# A helical minibinder on the arginine-rich face of a PadR-like regulator

The target is a bacterial transcriptional regulator of the PadR-like family, proteins that bind DNA to control genes. The binder is a small protein with three helices. All structures and all verdicts on binding here are computed by a structure prediction model; none has been measured in a laboratory.

Target sequence: MADVAQLSTGLRRGTLEFCVLAMVEHEDRYGTEIVRRLGDEPNLAASEGTIYPLLSRLRRAGWLDSKWSESPSGPPRRYYALTDDGRSALTHFRAEWTSFRQTVDRLVGTGEQ

Starting binder sequence: SDELEAKAKKLVKKYGKDPQKPAVIIMVLEAMDELNIEVNAKDEDPDIAAYKYAKALLEELAQ

## The site

The target's face mixes two kinds of chemistry. Y52, P53, W68, P75 and P76 offer aromatic and greasy surface, while R13, R57, R59, R60 and R78 supply positive charge. In the starting pose, the binder's helix 2 lays I26 and M27 over the greasy part and points E30 and D33 at arginines. Helix 3 adds D47, which pairs with R57 and R60, and Y51, which rests on Y52 and P53. From helix 1, Y15 reaches P75 and P76.

## The start of helix 2 and the loop before helix 3

Q: What happens with swaps P to D at position 19, in helix 2, and K to D at position 42, in the loop before helix 3? Neither old residue has a steady contact with the target.

A: Predicted affinity rises by a large margin, and both swaps carry forward into the new baseline. Neither aspartate gains a steady contact, though neighboring D18 now rests on the target's P75. The contacts don't explain so large a gain; added negative charge may suit a target face rich in arginine.

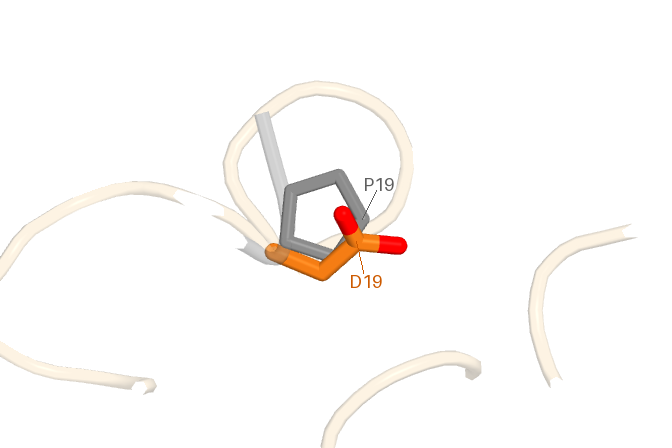
P to D at position 19, with the old side chain gray and the new one orange; no target residue, which would be blue, is close enough to be drawn. These views use one predicted model apiece and draw its polar contacts as dashes; the text counts only contacts that most of the models share.

## The middle of helix 2, with helix 3 alongside

Q: How does the baseline take I to V at position 26, L to N at 29, E to W at 30 and I to F at 48? I26 touches the target's Y52, W68 and R78, L29 covers Y52 and P53, E30 forms salt bridges with R59 and R78, and I48 in helix 3 meets T50.

A: This design is predicted to bind far more weakly, so the baseline stays. The model finds no placement it trusts, leaving no new contacts to read. Tryptophan cannot replace glutamate's charge beside two arginines, which may contribute, but the four swaps are not separated.

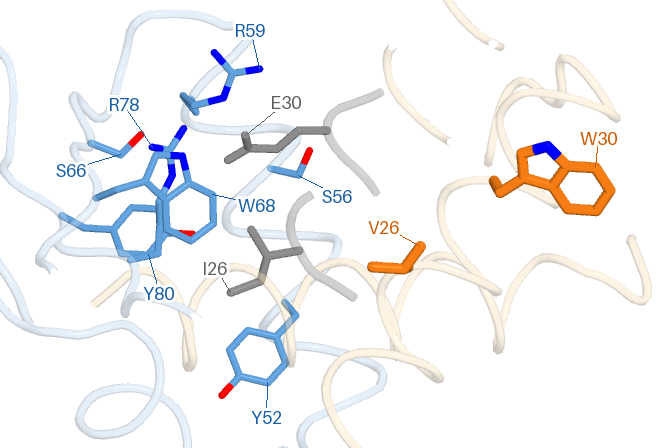
E to W at position 30 and I to V at 26, laid onto the earlier pose near the target's Y52, R59, W68 and R78.

Q: What do E to A at position 3, E to Q at 30, A to P at 41 and D to A at 47 do together? E3 and A41 have no steady contact. E30 pairs with R59 and R78, and D47 pairs with R57 while resting on P53.

A: The design ranks far worse by the score, and the baseline is unchanged. Its binding pose is too uncertain to interpret. Two acids that faced arginines are now neutral, a likely cost, though the other two swaps could also matter.

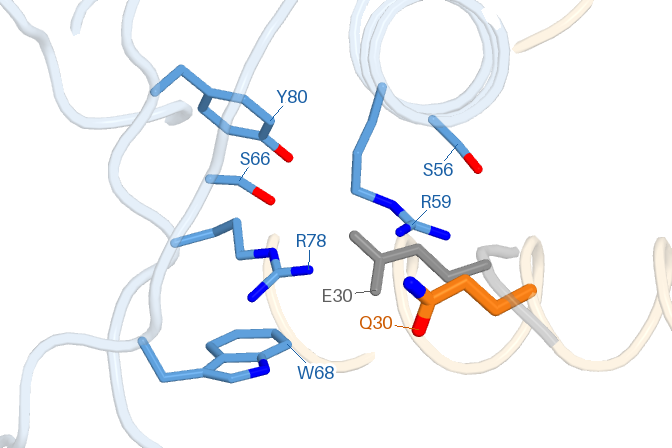
E to Q at position 30, laid onto the earlier pose near the target's R59, W68 and R78.

Q: Can helix 2 take M to Y at position 27, E to D at 30 and E to Q at 34, with I to L at 48 in helix 3? M27 lies on W68 and P76, E30 bridges R59 and R78, E34 only grazes R59, and I48 meets T50.

A: By the model, this design is much less likely to bind, and the baseline holds. No reliable interface emerges. Aspartate keeps the charge at position 30 but is shorter, so it may serve the two arginines less well; the swap is not tested alone.

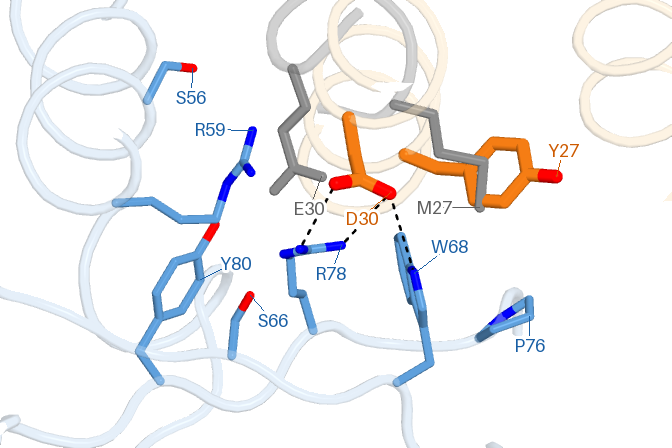
E to D at position 30 and M to Y at 27, near the target's R59, W68, P76 and R78.

## From P75 across to E48

Q: What follows from D to N at position 18, K to R at 21, A to L at 23 and Y to W at 51? D18, K21 and A23 all touch the target's P75, and A23 also meets W68. In helix 3, Y51 hydrogen-bonds to E48 and rests on G49 and P53.

A: Predicted affinity falls steeply, and the baseline remains. The model cannot settle the complex. Tryptophan is bulkier than tyrosine and lacks its hydroxyl, so it may fit less well near E48, but three other swaps share the result.

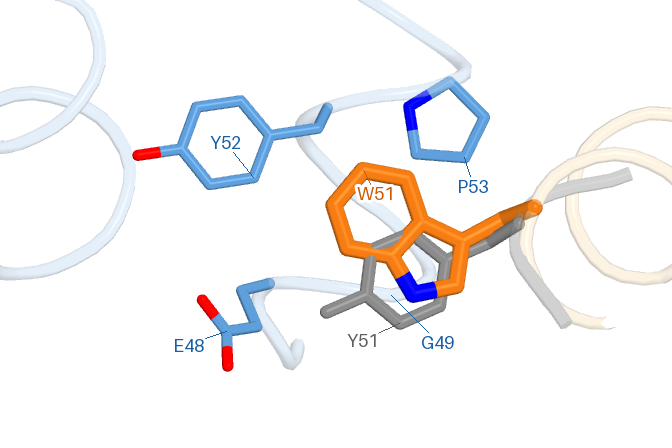
Y to W at position 51, near the target's E48, G49, Y52 and P53.

## Charge on helix 2 and helix 3

Q: What if both acids go, with E to Y at position 30 and D to T at 47? E30 bridges R59 and R78; D47 bridges R57 and touches P53.

A: The pair is far inferior by the score, so neither swap is kept. The predicted pose is not dependable enough to show replacement contacts. Both new side chains are polar but uncharged, which probably gives up attraction to the arginines; the share of each is unknown.

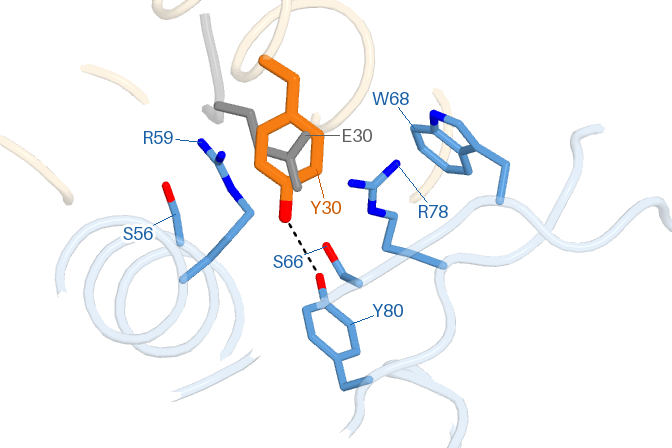
E to Y at position 30, near the target's R59, W68, R78 and Y80.

Q: How do P to Y at position 22 and E to L at 30 fare, both in helix 2? P22 rests on the target's T32 and Y52, and E30 bridges R59 and R78.

A: Much weaker binding is predicted, and the baseline stands. The model offers no trustworthy arrangement. Leucine has no charge to offer the arginines, a plausible loss, while the much larger side chain at position 22 may add its own trouble.

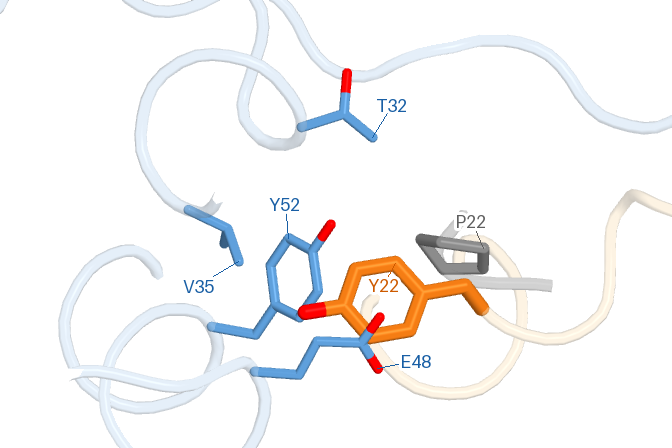
P to Y at position 22, laid onto the earlier pose near the target's T32, E48 and Y52.

## Helix 3 over P53 and R57

Q: What do D to S at position 47 and I to K at 48 change? D47 touches P53 and bridges R57, while I48 meets T50.

A: The design ranks worse, though its predicted pose remains readable, and the baseline stays. S47 still touches P53 and hydrogen-bonds to R60, and K48 now rests on P53. D33 gains salt bridges with R59 and R60, but L29 loses Y52 and P53. Losing the acid beside R57 may outweigh the gains, though the swaps are not separated.

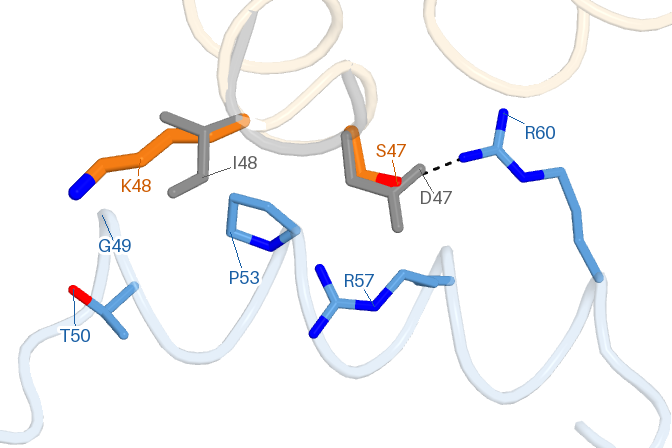
D to S at position 47 and I to K at 48, with the old binder laid onto the new pose near the target's T50, P53, R57 and R60.

## Around Y52

Q: What happens with P to H at position 22 and I to A at 26? P22 touches T32 and Y52; I26 covers Y52, W68 and R78.

A: Predicted affinity drops sharply, and both swaps are dropped. No firm pose comes back. Alanine is much smaller than isoleucine and probably covers less of the aromatic surface, but histidine at position 22 may be equally to blame.

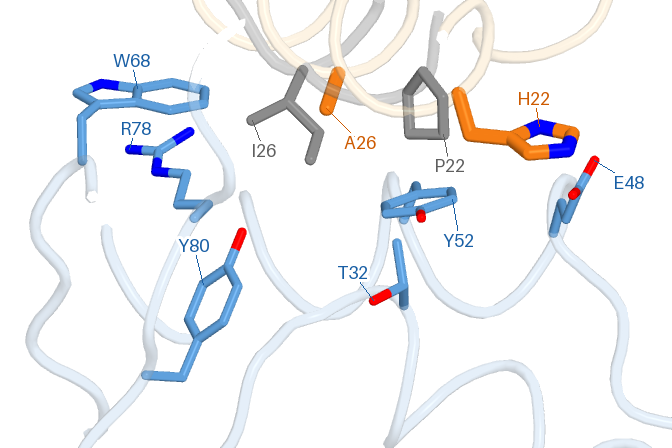
I to A at position 26 and P to H at 22, near the target's T32, Y52, W68 and R78.

Q: What do two glutamates do in helix 3, with P to E at position 46 and Y to E at 51? P46 just brushes the target's R13, while Y51 hydrogen-bonds to E48 and rests on G49 and P53.

A: The score barely moves: predicted binding is about level with the baseline, which is kept. The pose is different, with E46 against Y52 and E51 against P75 and P76. The binder seems to find another arrangement, so this result says little about either position in the original one.

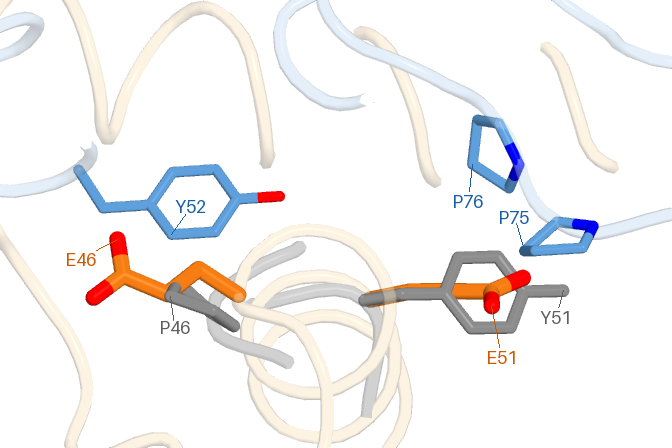
Y to E at position 51 and P to E at 46, with the old binder laid onto the new pose near the target's Y52, P75 and P76.

Q: What if helix 2 is trimmed, with L to A at position 29 and E to G at 30? L29 covers Y52 and P53, and E30 bridges R59 and R78.

A: The model rates this design far less likely to bind, and the baseline is untouched. It gives no pose worth reading. The swaps remove greasy bulk and a charge together, and either loss could plausibly hurt.

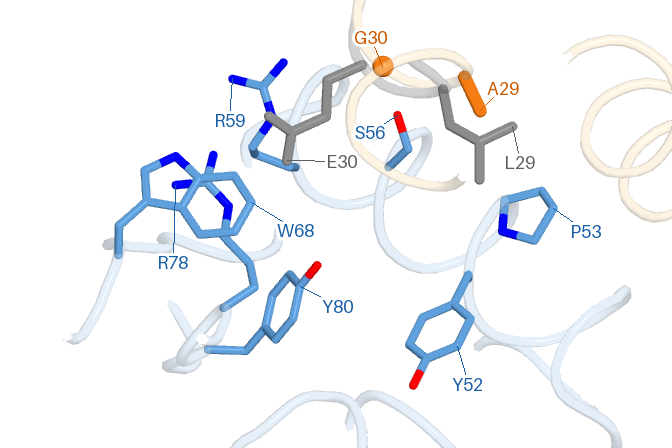
E to G at position 30 and L to A at 29, laid onto the earlier pose near the target's Y52, P53, R59 and R78.

## W68, R78 and Y80

Q: What comes of Q to A at position 20, I to Q at 26, D to Y at 47 and A to I at 50? Q20 and A50 have no steady contact. I26 covers Y52, W68 and R78, and D47 bridges R57 and touches P53.

A: Tighter binding is predicted, and all four swaps join the baseline. Q26 keeps its neighbors and adds a hydrogen bond to Y80. Y47 gives up the salt bridge but lies on P53, S56 and R57. The pose shifts too, and Y15 now hydrogen-bonds to the backbone of G74. Q26's added polar contact may help, but no single swap can claim the gain.

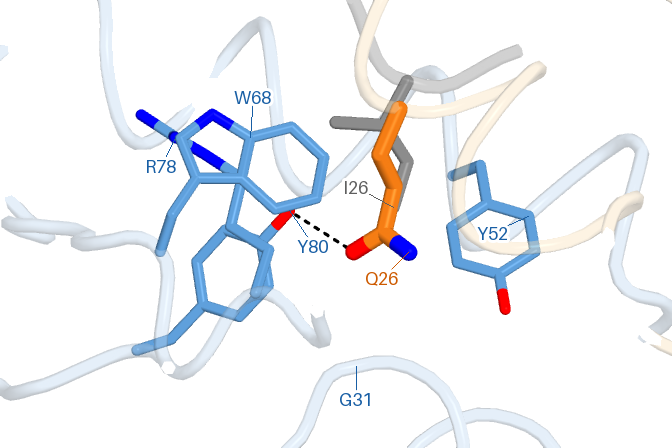
I to Q at position 26, near the target's Y52, W68, R78 and Y80.

Q: How does the updated baseline respond to P to A at position 22, A to R at 23, Q to R at 26 and E to Q at 30? P22 touches T32, A23 grazes W68 and its neighbors, Q26 bonds to Y80, and E30 now bonds to W68 and bridges R78.

A: This version is much inferior by the score, so nothing carries forward. The modelled complex is too unsure to give contacts. Two positive charges arrive and one negative charge leaves near R78, which likely brings repulsion, though the effects remain tangled.

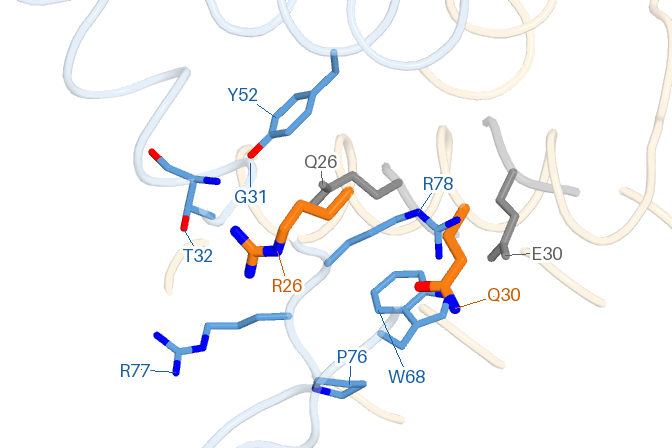
Q to R at position 26 and E to Q at 30, laid onto the earlier pose near the target's Y52, W68 and R78.

Q: What do E to R at position 30 and N to D at 36 do? E30 bonds to W68 and bridges R78; N36, in the loop after helix 2, barely reaches R60.

A: Predicted binding weakens greatly, and the baseline remains. Again the model commits to no pose. Arginine puts like charge near R78, a probable source of repulsion, although N to D at 36 is not ruled out as a contributor.

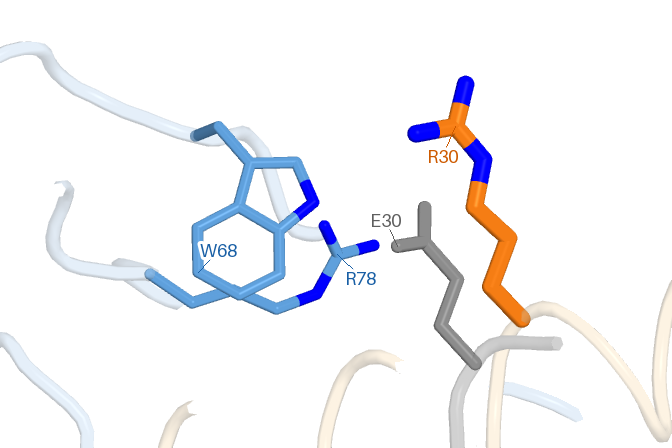
E to R at position 30, laid onto the earlier pose near the target's W68 and R78.

## Helix 3 beside R57

Q: What do two conservative swaps do, L to I at position 4 in helix 1 and D to E at 45 in helix 3? Neither old residue has a steady contact in the current pose.

A: The design ranks better, and both swaps enter the baseline. Neither new residue touches the target steadily. Elsewhere L29 gains P53, the backbones of D33 and V39 hydrogen-bond to R60, and E30 loses its contact with W68. The swaps may act through a small shift in pose, but the contacts don't show how.

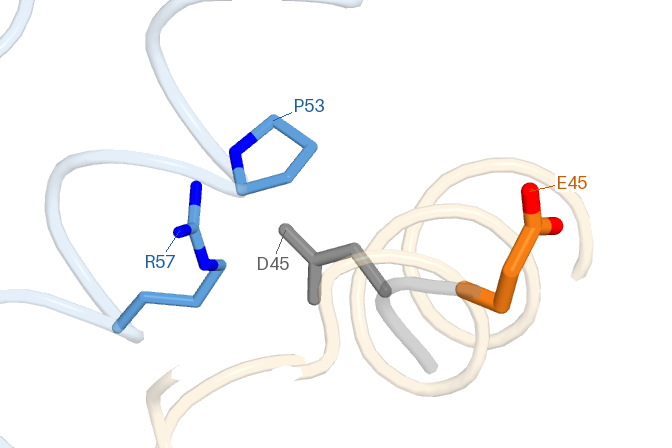
D to E at position 45, near the target's P53 and R57.

Q: What happens with D to H at position 19 and Y to L at 47? D19 grazes P75, while Y47 covers P53, S56 and R57.

A: The model predicts weaker binding, and the baseline is kept. H19 still grazes P75 and L47 touches the same three residues, so direct contacts at these positions don't explain the drop. E44 gains a salt bridge with R57, but L29 loses P53 and S56. Losing negative charge at position 19 may matter, though this is not isolated.

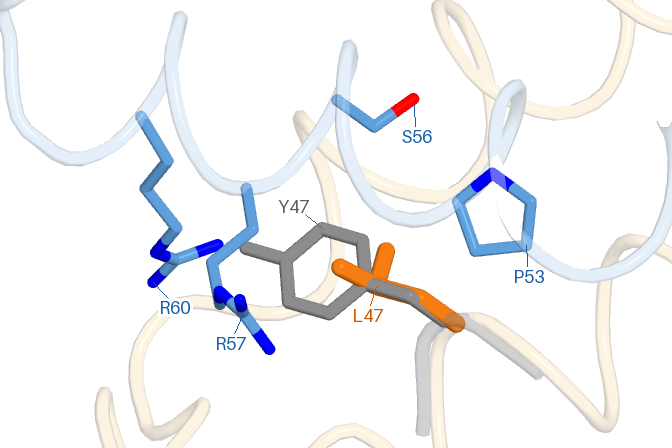
Y to L at position 47, near the target's P53, S56, R57 and R60.

## The overall best

The best design is the baseline with I4, D19, A20, Q26, D42, E45, Y47 and I50. It ranks far better than the start by the model, which is confident of its interface.

Final binder sequence: SDEIEAKAKKLVKKYGKDDAKPAVIQMVLEAMDELNIEVNADDEEPYIAIYKYAKALLEELAQ

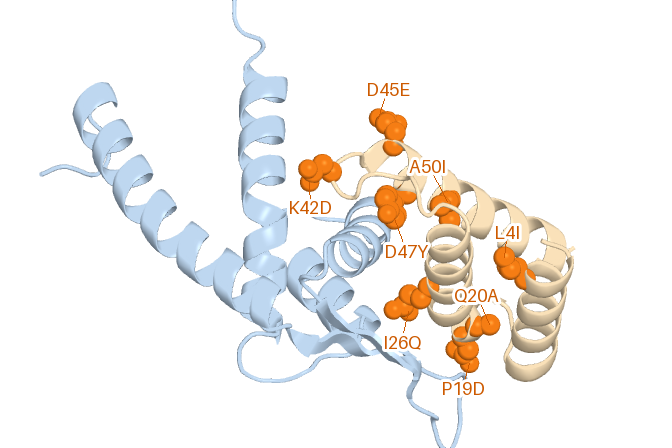
The whole final complex, with the target pale blue, the binder pale orange and the side chains that differ from the start shown as orange spheres.

## What this target wants from a binder

The predictions favor an acid on helix 2 facing the arginines. In the final pose, E30 bridges R59 and R78, and D33 bridges R59 and R60. Every replacement tried at position 30, including aspartate, falls in a design that ranks far worse. Other swaps always came along, so glutamate is the safest choice rather than a proven requirement.

Around Y52, the predictions favor keeping P22 and L29, whose replacements all sit in much weaker designs. Position 26 seems to want a side chain that covers Y52 and R78 and can also bond to Y80. Glutamine does this in the best design, while valine, alanine and arginine appear only in poor ones.

On helix 3, position 47 does well with tyrosine over P53, S56 and R57, although aspartate also served earlier baselines. Y51 is worth keeping for E48, G49 and P53, with the caution that glutamate there held its rank in a different pose. The loop before helix 3 contributes through its backbone, bonding to R57 and R60.

What to avoid, on this evidence, is positive charge near R78 and the loss of E30. Negative charge around the edge looks promising, but its benefit is inferred from grouped swaps.